Nanobody design against a Knr4/Smi1-like domain-containing protein

Target, a Knr4/Smi1-like domain-containing protein: MATLDDITALLGEPRFHWSDPAPWDRLEQELGVRFPADFREIADAYGPILINGQVSLDHPGHATRNLGETIKEEIGFWLEEDADQENIPSRAGALPGELLPVATGSQGETVFLRVPESPSEPWAVGVHEWDSFSFVLHEKPFGDWLLAYLKNEDATMYSSESEPGRPFYEPTK

Starting nanobody binder, numbered sequentially rather than by an antibody scheme: QLQLVESGGGLVQAGGSMRLSCAASRNVSDMIMGWHRQAPGKQRELVAKIFSDGIKYADSVKGRFTISRDNTKNTVYLQMNSLKVEDTAVYYCAAKEPFKSPLYWGQGTQVTVSS

Structure prediction before any mutation:
Amino acid sequence: MATLDDITALLGEPRFHWSDPAPWDRLEQELGVRFPADFREIADAYGPILINGQVSLDHPGHATRNLGETIKEEIGFWLEEDADQENIPSRAGALPGELLPVATGSQGETVFLRVPESPSEPWAVGVHEWDSFSFVLHEKPFGDWLLAYLKNEDATMYSSESEPGRPFYEPTK
Amino acid sequence: QLQLVESGGGLVQAGGSMRLSCAASRNVSDMIMGWHRQAPGKQRELVAKIFSDGIKYADSVKGRFTISRDNTKNTVYLQMNSLKVEDTAVYYCAAKEPFKSPLYWGQGTQVTVSS
């Protein structure tokens, strides 16, 4: 299982360091879900960021880059888009077995967390891409998926091969 | 609302060239713009897309097709060279905000490549 140190070694030093659990508590209560610890830890450390100019990750405590608002907006879009719905294997949402959209990409990607069917089952990462309207489920925690992405390994998403200075991130506003 | 209108399709002999245009009803400079195609009996597939820091082509068209855009005219182009019978399809212009849905589609333009 990837640690925050493993992520930091590739992506660089985090600069956000959110410590108040209240935004997470409110979001989890609203959705009826408990986010996996590695996802919360990474989001708290880095805050709203754009990774490699490609992957946008928001934070539940941020006023304008609010993770809760992103999740709700994306669930709404997925529930209304008939053609795209046929290319994901489960309903978008926060119930057990559903696909919870938590990040988006510059090339038309959506990154989901697959909500466990029961508390004993692990979370997983699903990636939908616009190019062929395809979906791939990675049976790994978010931290492991993100580490694979940063290493340009099998994550269904790949950073542009020509972009110098990879991996990198920029805080978003 | 965003409207996309394709033009430039038609009949062409194999080995020939054709240029498709897609006019957007408003500013699309920050959007992902692209072309998809759907041949009879097949799923719609990406042909080319252009975004803020790059261009991507389907493997089947690399070296033959070129996507470009003119943001002052809110228009995206697809230059198709060395056309093959297998390129016969309805070609759709598409637009998507990066990092968001929804996805917008044009009504399509038929390209028919005869041998």
């Amino acid at each position: 299982m990837a640690t925050l140190d493993d992520i930091t070694a590739l992506l660089g030093e985090p600069r956000f360091h959110w410590s108040d659990p209240a935004p997470w508590d409110r979001l989890e209560q609203e959705l009826g879900v408990r986010f996996p610890a590695d996802f919360r830890e990474i989001a708290d450390a880095y805050g709203p960021i754009l990774i490699n100019g490609q992957v946008s990750l928001d934070h539940p405590g941020h006023a304008t880059r609010n993770l809760g608002e992103t999740i709700k907006e994306e669930i709404g879009f997925w529930l209304e888009e008939d053609a795209d719905q046929e290319n994901i294997p489960s309903r978008a949402g926060a119930l057990p077995g559903e696909l919870l959209p938590v990040a988006t990409g510059s090339q038309g990607e959506t990154v989901f967390l697959r909500v466990p069917e029961s508390p004993s089952e692990p979370w997983a990462v699903g990636v939908h891409e616009w190019d062929s309207f395809s979906f791939v489920l990675h049976e790994k925690p978010f931290g492991d998926w993100l580490l694979a992405y940063l290493k340009n390994e099998d994550a269904t998403m790949y950073s542009s091969e020509s972009e110098p200075g990879r991996p990198f991130y920029e805080p978003t506003k | 609302q965003l409207q996309l209108v394709e033009s430039g399709g038609g009949l062409v002999q194999a080995g020939g060239s054709m240029r498709l245009s897609c006019a957007a009803s408003r500013n699309v400079s920050d959007m992902i713009m692209g072309w998809h195609r759907q041949a009879p009996g097949k799923q719609r597939e990406l042909v080319a897309k252009i975004f803020s820091d790059g261009i991507k082509y389907a493997d089947s068209v690399k070296g033959r097709f070129t996507i470009s855009r003119d943001n002052t005219k809110n228009t995206v182009y697809l230059q198709m060279n060395s056309l093959k019978v297998e390129d016969t399809a309805v070609y759709y212009c598409a637009a998507k905000e990066p990092f968001k849905s929804p996805l917008y589609w044009g009504q399509g333009t038929q390209v028919t490549v005869s041998s």

All structures and binding outcomes here are computer predictions, not measurements.

Design 1. Q: In the binder's CDR3, F99 rests against target L50, S56, T104, G105 and S106, and its backbone hydrogen-bonds to T104 and G105. What does F99S do?
A: It is expected to reduce affinity sharply, so the starting nanobody remains the parent sequence. No reliable binding position emerges. Serine is probably too small to cover the surface that the phenyl ring occupies.

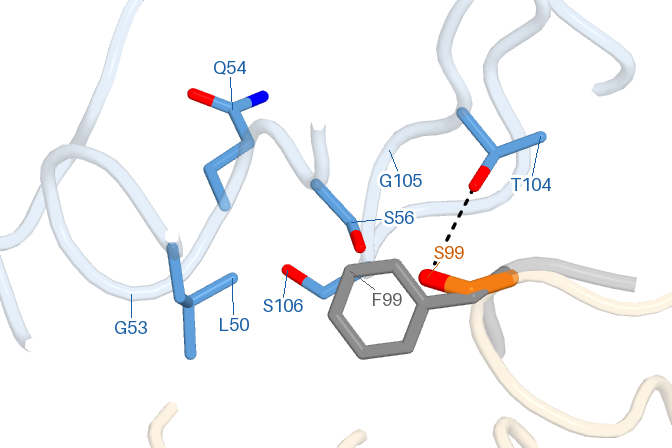
F99S beside target L50, S56, T104, G105 and S106, with the old side chain gray, the new one orange and target residues blue. Dashes in these pictures mark polar contacts in a single prediction; the text counts only contacts that most of the models share.

Design 2. Q: G34 in CDR1 only grazes target W130. How does G34L fare?
A: Predicted affinity is essentially unchanged, and the swap is not kept. L34 finds no lasting partner on the target. Binder K100 gains a salt bridge to target E73, while binder I32 and H36 lose contact with W130, and binder L46 loses its backbone hydrogen bond to target D131. These changes may offset each other.

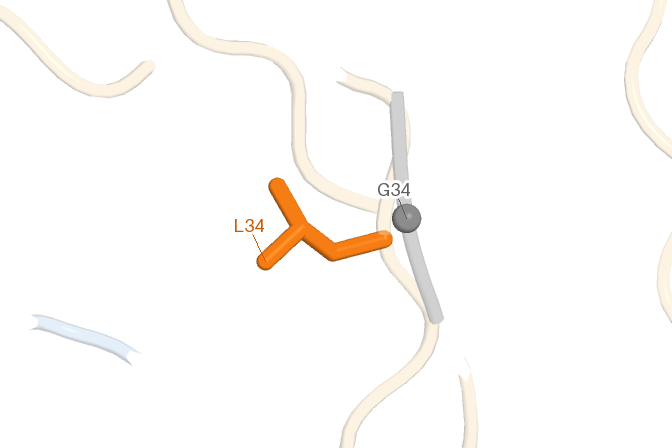
G34L, with no target residue near enough to be drawn.

Design 3. Q: I32 in CDR1 touches target Q107 and W130, and S101 in CDR3 touches target F77. What follows from I32T+S101L?
A: The pair is expected to reduce affinity greatly and is dropped. The binder can no longer be placed with confidence, so contacts cannot show which swap is responsible.

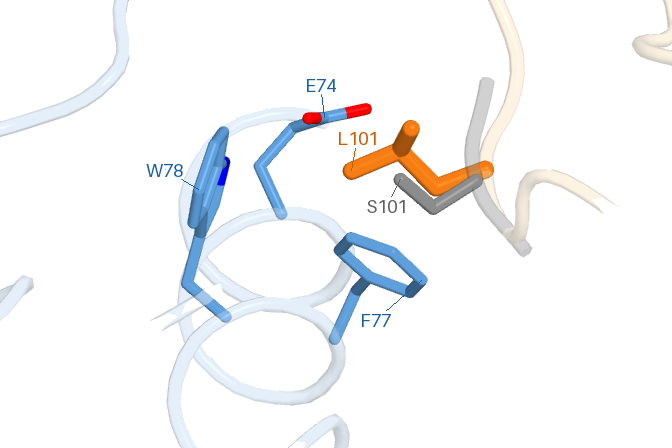
S101L beside target E74, F77 and W78.

Design 4. Q: P98 in CDR3 lies against target S106. What is the effect of P98Q?
A: This swap is expected to enhance affinity, and it enters the parent sequence. Q98 hydrogen-bonds to the backbone of S106. Binder K100 now meets target F77 and binder S101 meets target W78, although binder F99 loses its backbone bond to target G105. Glutamine offers a hydrogen-bond donor that proline lacks, and its freer backbone may let the loop settle differently.

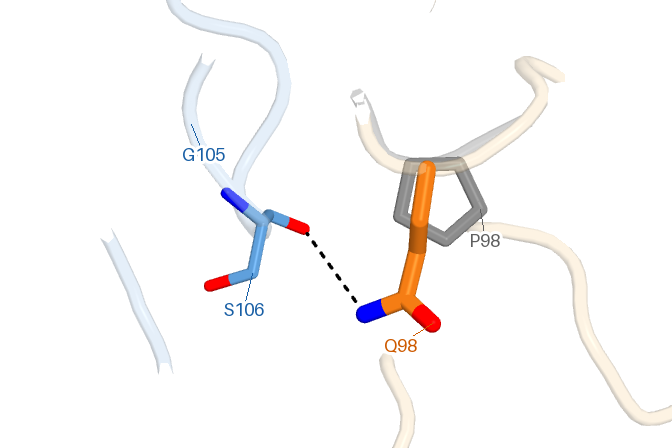
P98Q beside target G105 and S106.

Design 5. Q: Binder I32 contacts target Q107 and W130, while binder F99 covers target L50, S56 and T104 through S106. What happens with I32V+F99S?
A: A steep loss of affinity is predicted, and the parent sequence stands. The complex has no dependable arrangement. F99S alone behaves the same way in design 1 and could account for this result, leaving the effect of I32V unknown.

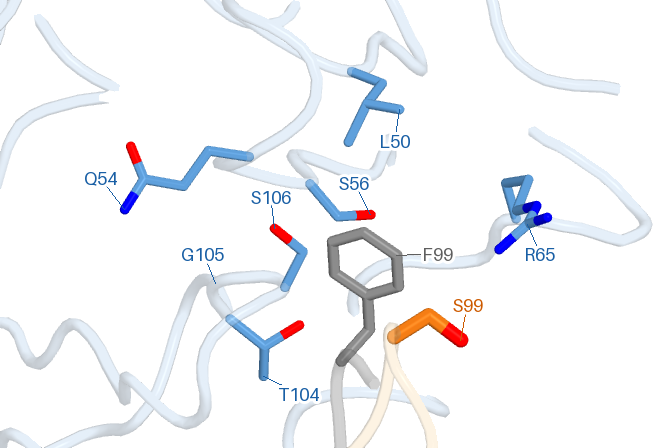
F99S beside target L50, S56, T104, G105 and S106.

Design 6. Q: Target Q107 touches both I32 in CDR1 and F51 in CDR2, and I32 also reaches target W130. How does I32S+F51H compare with the parent sequence?
A: It is expected to reduce affinity strongly, and neither swap is retained. S32 merely brushes W130, and H51 makes no consistent target contact. Replacing two hydrophobic side chains with smaller, more polar ones probably loosens the packing around Q107, though their shares cannot be separated.

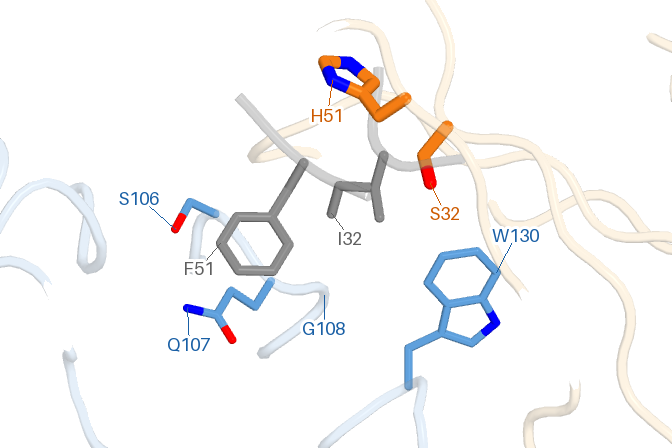
I32S+F51H beside target S106, Q107, G108 and W130.

Design 7. Q: Binder F99 occupies the patch around target L50 and T104, and its neighbor K100 forms a salt bridge with target E73 and touches target F77. What does F99S+K100Y do?
A: Affinity is expected to fall far below that of the parent sequence, which stays. The binder's position becomes uncertain. Tyrosine gives up the charge that suits E73, but losing the F99 ring may be explanation enough, and an aromatic residue next door does not rescue the design.

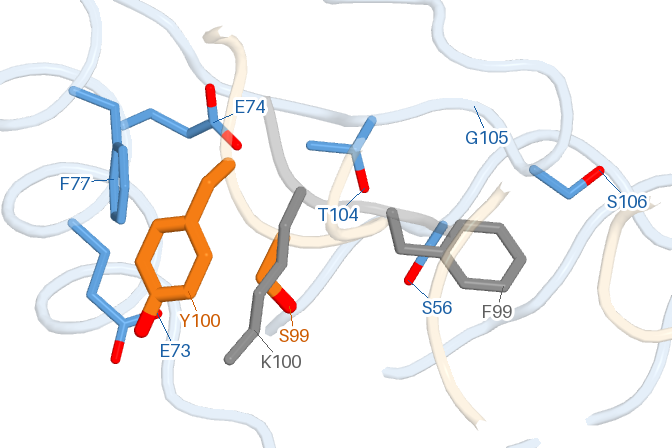
F99S+K100Y beside target S56, E73, E74, F77 and T104 through S106.

Design 8. Q: In CDR3, K96 lies along target G108 and W130, and Q98 hydrogen-bonds to the backbone of target S106. What comes of K96L+Q98H?
A: Together they are expected to reduce affinity severely, and both are discarded. No trustworthy structure is available to explain why. Branched leucine may fit poorly where lysine's slender chain runs, or histidine may miss glutamine's hydrogen bond.

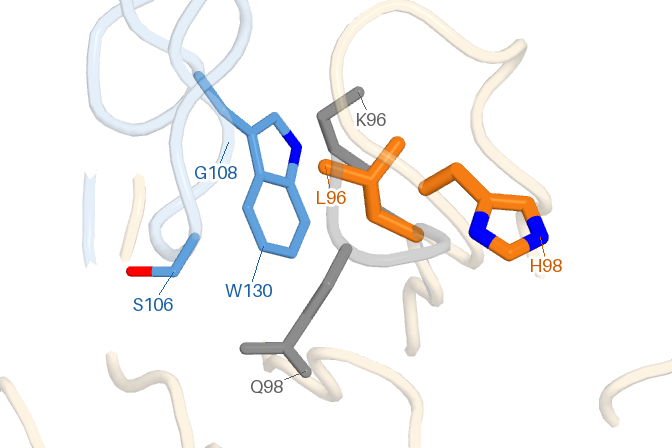
K96L+Q98H, overlaid on the parent's pose, beside target S106, G108 and W130.

Design 9. Q: K49 in CDR2 forms a salt bridge with target D131, hydrogen-bonds to the backbone of target Q107 and leans on target W130. How does K49V fare?
A: It is expected to reduce affinity, so lysine stays. V49 makes only glancing contact with W130 and D131. Binder L46 also loses its backbone bond to D131, and binder F99 and K100 lose packing against target T104 and F77, respectively. Valine probably lacks both the reach and the charge that this site favors.

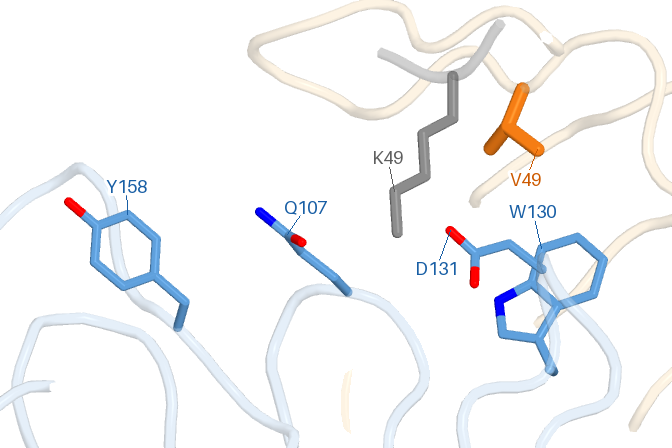
K49V beside target Q107, W130, D131 and Y158.

Design 10. Q: The ring of binder F51 sits against target Q107. What is the result of F51D?
A: Lower affinity is predicted, and the swap is set aside. D51 scarcely reaches Q107, although binder K49 gains a hydrogen bond to that residue. The new bond apparently does not make up for exchanging a broad ring for a short, charged side chain.

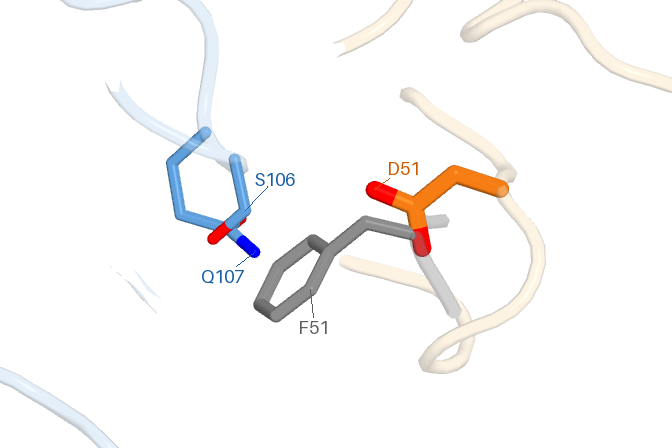
F51D beside target S106 and Q107.

Design 11. Q: Binder I32 and F51 both meet target Q107, with I32 also against target W130. What happens with I32W+F51I?
A: This pair is expected to reduce affinity by a wide margin, leaving the parent sequence unchanged. No convincing binding geometry is found. Tryptophan may crowd the site, or isoleucine may substitute poorly for the ring, so keeping both positions hydrophobic seems insufficient.

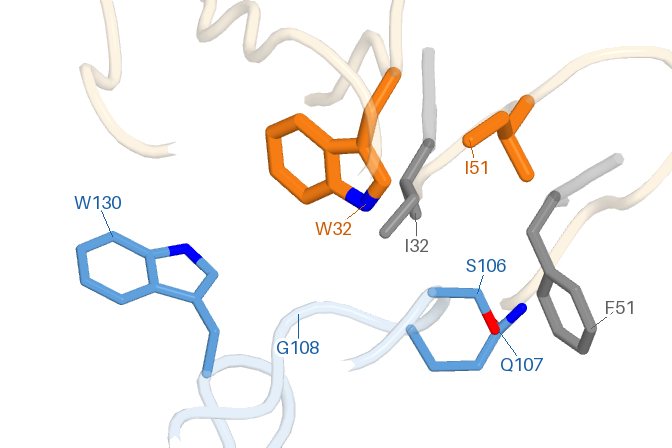
I32W+F51I beside target S106, Q107, G108 and W130.

Design 12. Q: In the parent's CDR3, S101 hydrogen-bonds to target E74, W78 and T110 and nestles against target F77 and W78, while P102 touches F77. What does S101G+P102L do?
A: The design is expected to reduce affinity and is not carried forward. G101 keeps only a backbone hydrogen bond to E74, L102 still touches F77, and binder K49 gains packing against target D131. Losing serine's hydroxyl is a plausible cause, but neither swap is tested alone, and both could make the loop more flexible.

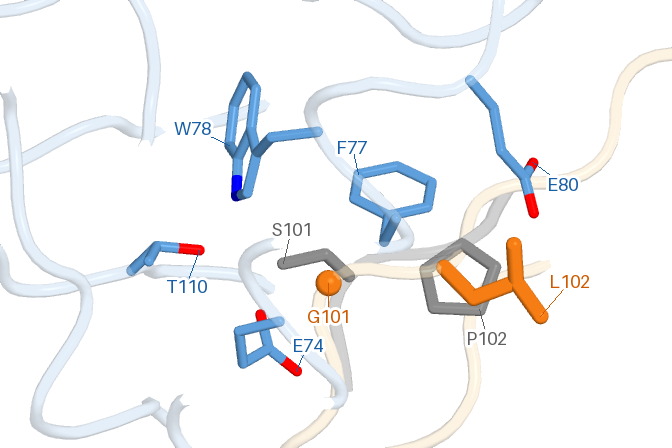
S101G+P102L beside target E74, F77, W78, E80 and T110.

Design 13. Q: S29 in CDR1 has no stable contact with the target, and P102 in CDR3 rests on target F77. What follows from S29A+P102R?
A: The pair is expected to enhance affinity, and both swaps join the parent sequence. R102 keeps the F77 contact and adds a salt bridge to target E80, while A29 remains without a partner. Binder K100 shifts its packing from F77 to target E73, and binder S101 loses its hydrogen bond to target W78. Arginine is the likelier contributor, since its long chain can cross a ring and reach an acid, though its effect is not isolated.

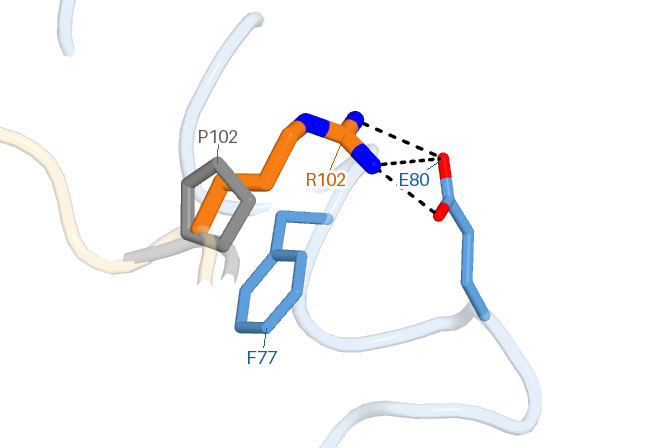
P102R beside target F77 and E80.

Design 14. Q: G54 in CDR2 makes no persistent target contact, and L103 in CDR3 lies against target W130. How does G54S+L103T fare?
A: Enhanced affinity is expected, and this becomes the parent sequence. T103 stays against W130 and hydrogen-bonds to both it and target E86, whereas S54 finds no steady partner. The bond from binder Q98 to the target S106 backbone reappears. Binder I32 loses contact with target Q107 and W130, and binder H36 loses a hydrogen bond to the W130 backbone. Threonine's hydroxyl may explain the gain, but a contribution from G54S cannot be excluded.

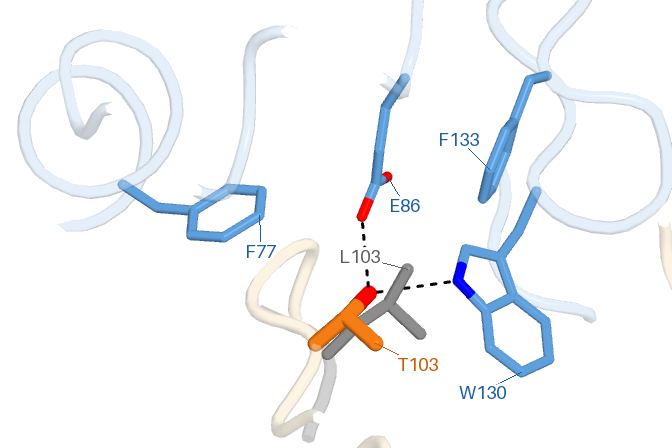
L103T beside target F77, E86, W130 and F133.

Design 15. Q: Binder T103 hydrogen-bonds to target E86 and W130 and fits against W130. What is the effect of T103N?
A: It is expected to reduce affinity, so threonine is kept. N103 retains the E86 bond but loses both interactions with W130, and binder K49 also loses its packing there. Polarity alone seems insufficient: threonine probably suits this spot by pairing a hydroxyl with a small nonpolar surface.

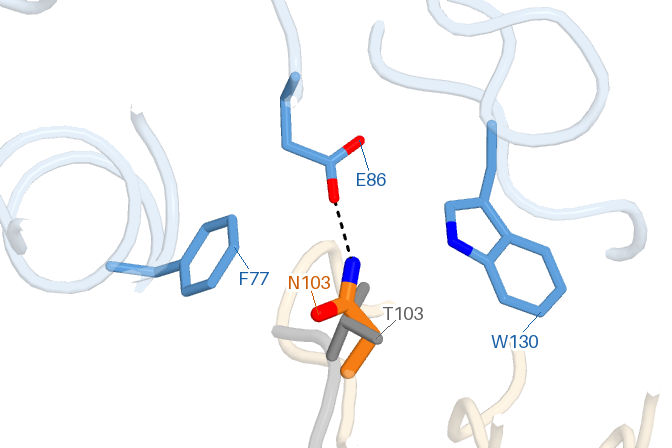
T103N beside target F77, E86 and W130.

The best design carries S29A+G54S+P98Q+P102R+L103T. Its interface is confidently modelled, and the combined swaps are expected to enhance affinity greatly over the starting nanobody.

Final sequence: QLQLVESGGGLVQAGGSMRLSCAASRNVADMIMGWHRQAPGKQRELVAKIFSDSIKYADSVKGRFTISRDNTKNTVYLQMNSLKVEDTAVYYCAAKEQFKSRTYWGQGTQVTVSS

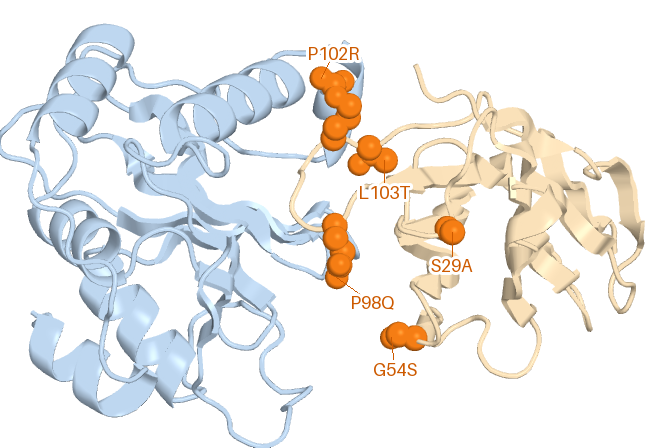
The whole final complex, with the target pale blue, the binder pale orange and side chains that differ from the start as orange spheres.

What does this target want from a binder? The predictions favor an interface carried mainly by CDR3. Phenylalanine at binder position 99 covers target L50, S56 and T104 through S106, and glutamine at 98 bonds to the S106 backbone. Along the target's acidic and aromatic helical surface, the favored loop alternates long basic side chains with small hydroxyl-bearing ones. Binder K100 pairs with target E73, S101 with target E74 and T110, R102 with target F77 and E80, and T103 with target E86 and W130. Support for positions 100 through 102 comes only from contacts and paired swaps.

Around target W130, D131 and F133, the predictions favor a long, positive side chain at binder position 49. Binder K56 also forms a salt bridge with D131, and binder H36, L46, A94, K96 and W105 supply the surrounding packing.

The single swaps predicted to weaken binding, and so best avoided, are F99S, K49V, F51D and T103N. Every pair that alters binder I32, K96 or S101 is also disfavored, though individual blame is uncertain. I32 and F51 make no steady contact in the final complex, so their importance may depend on the parent sequence.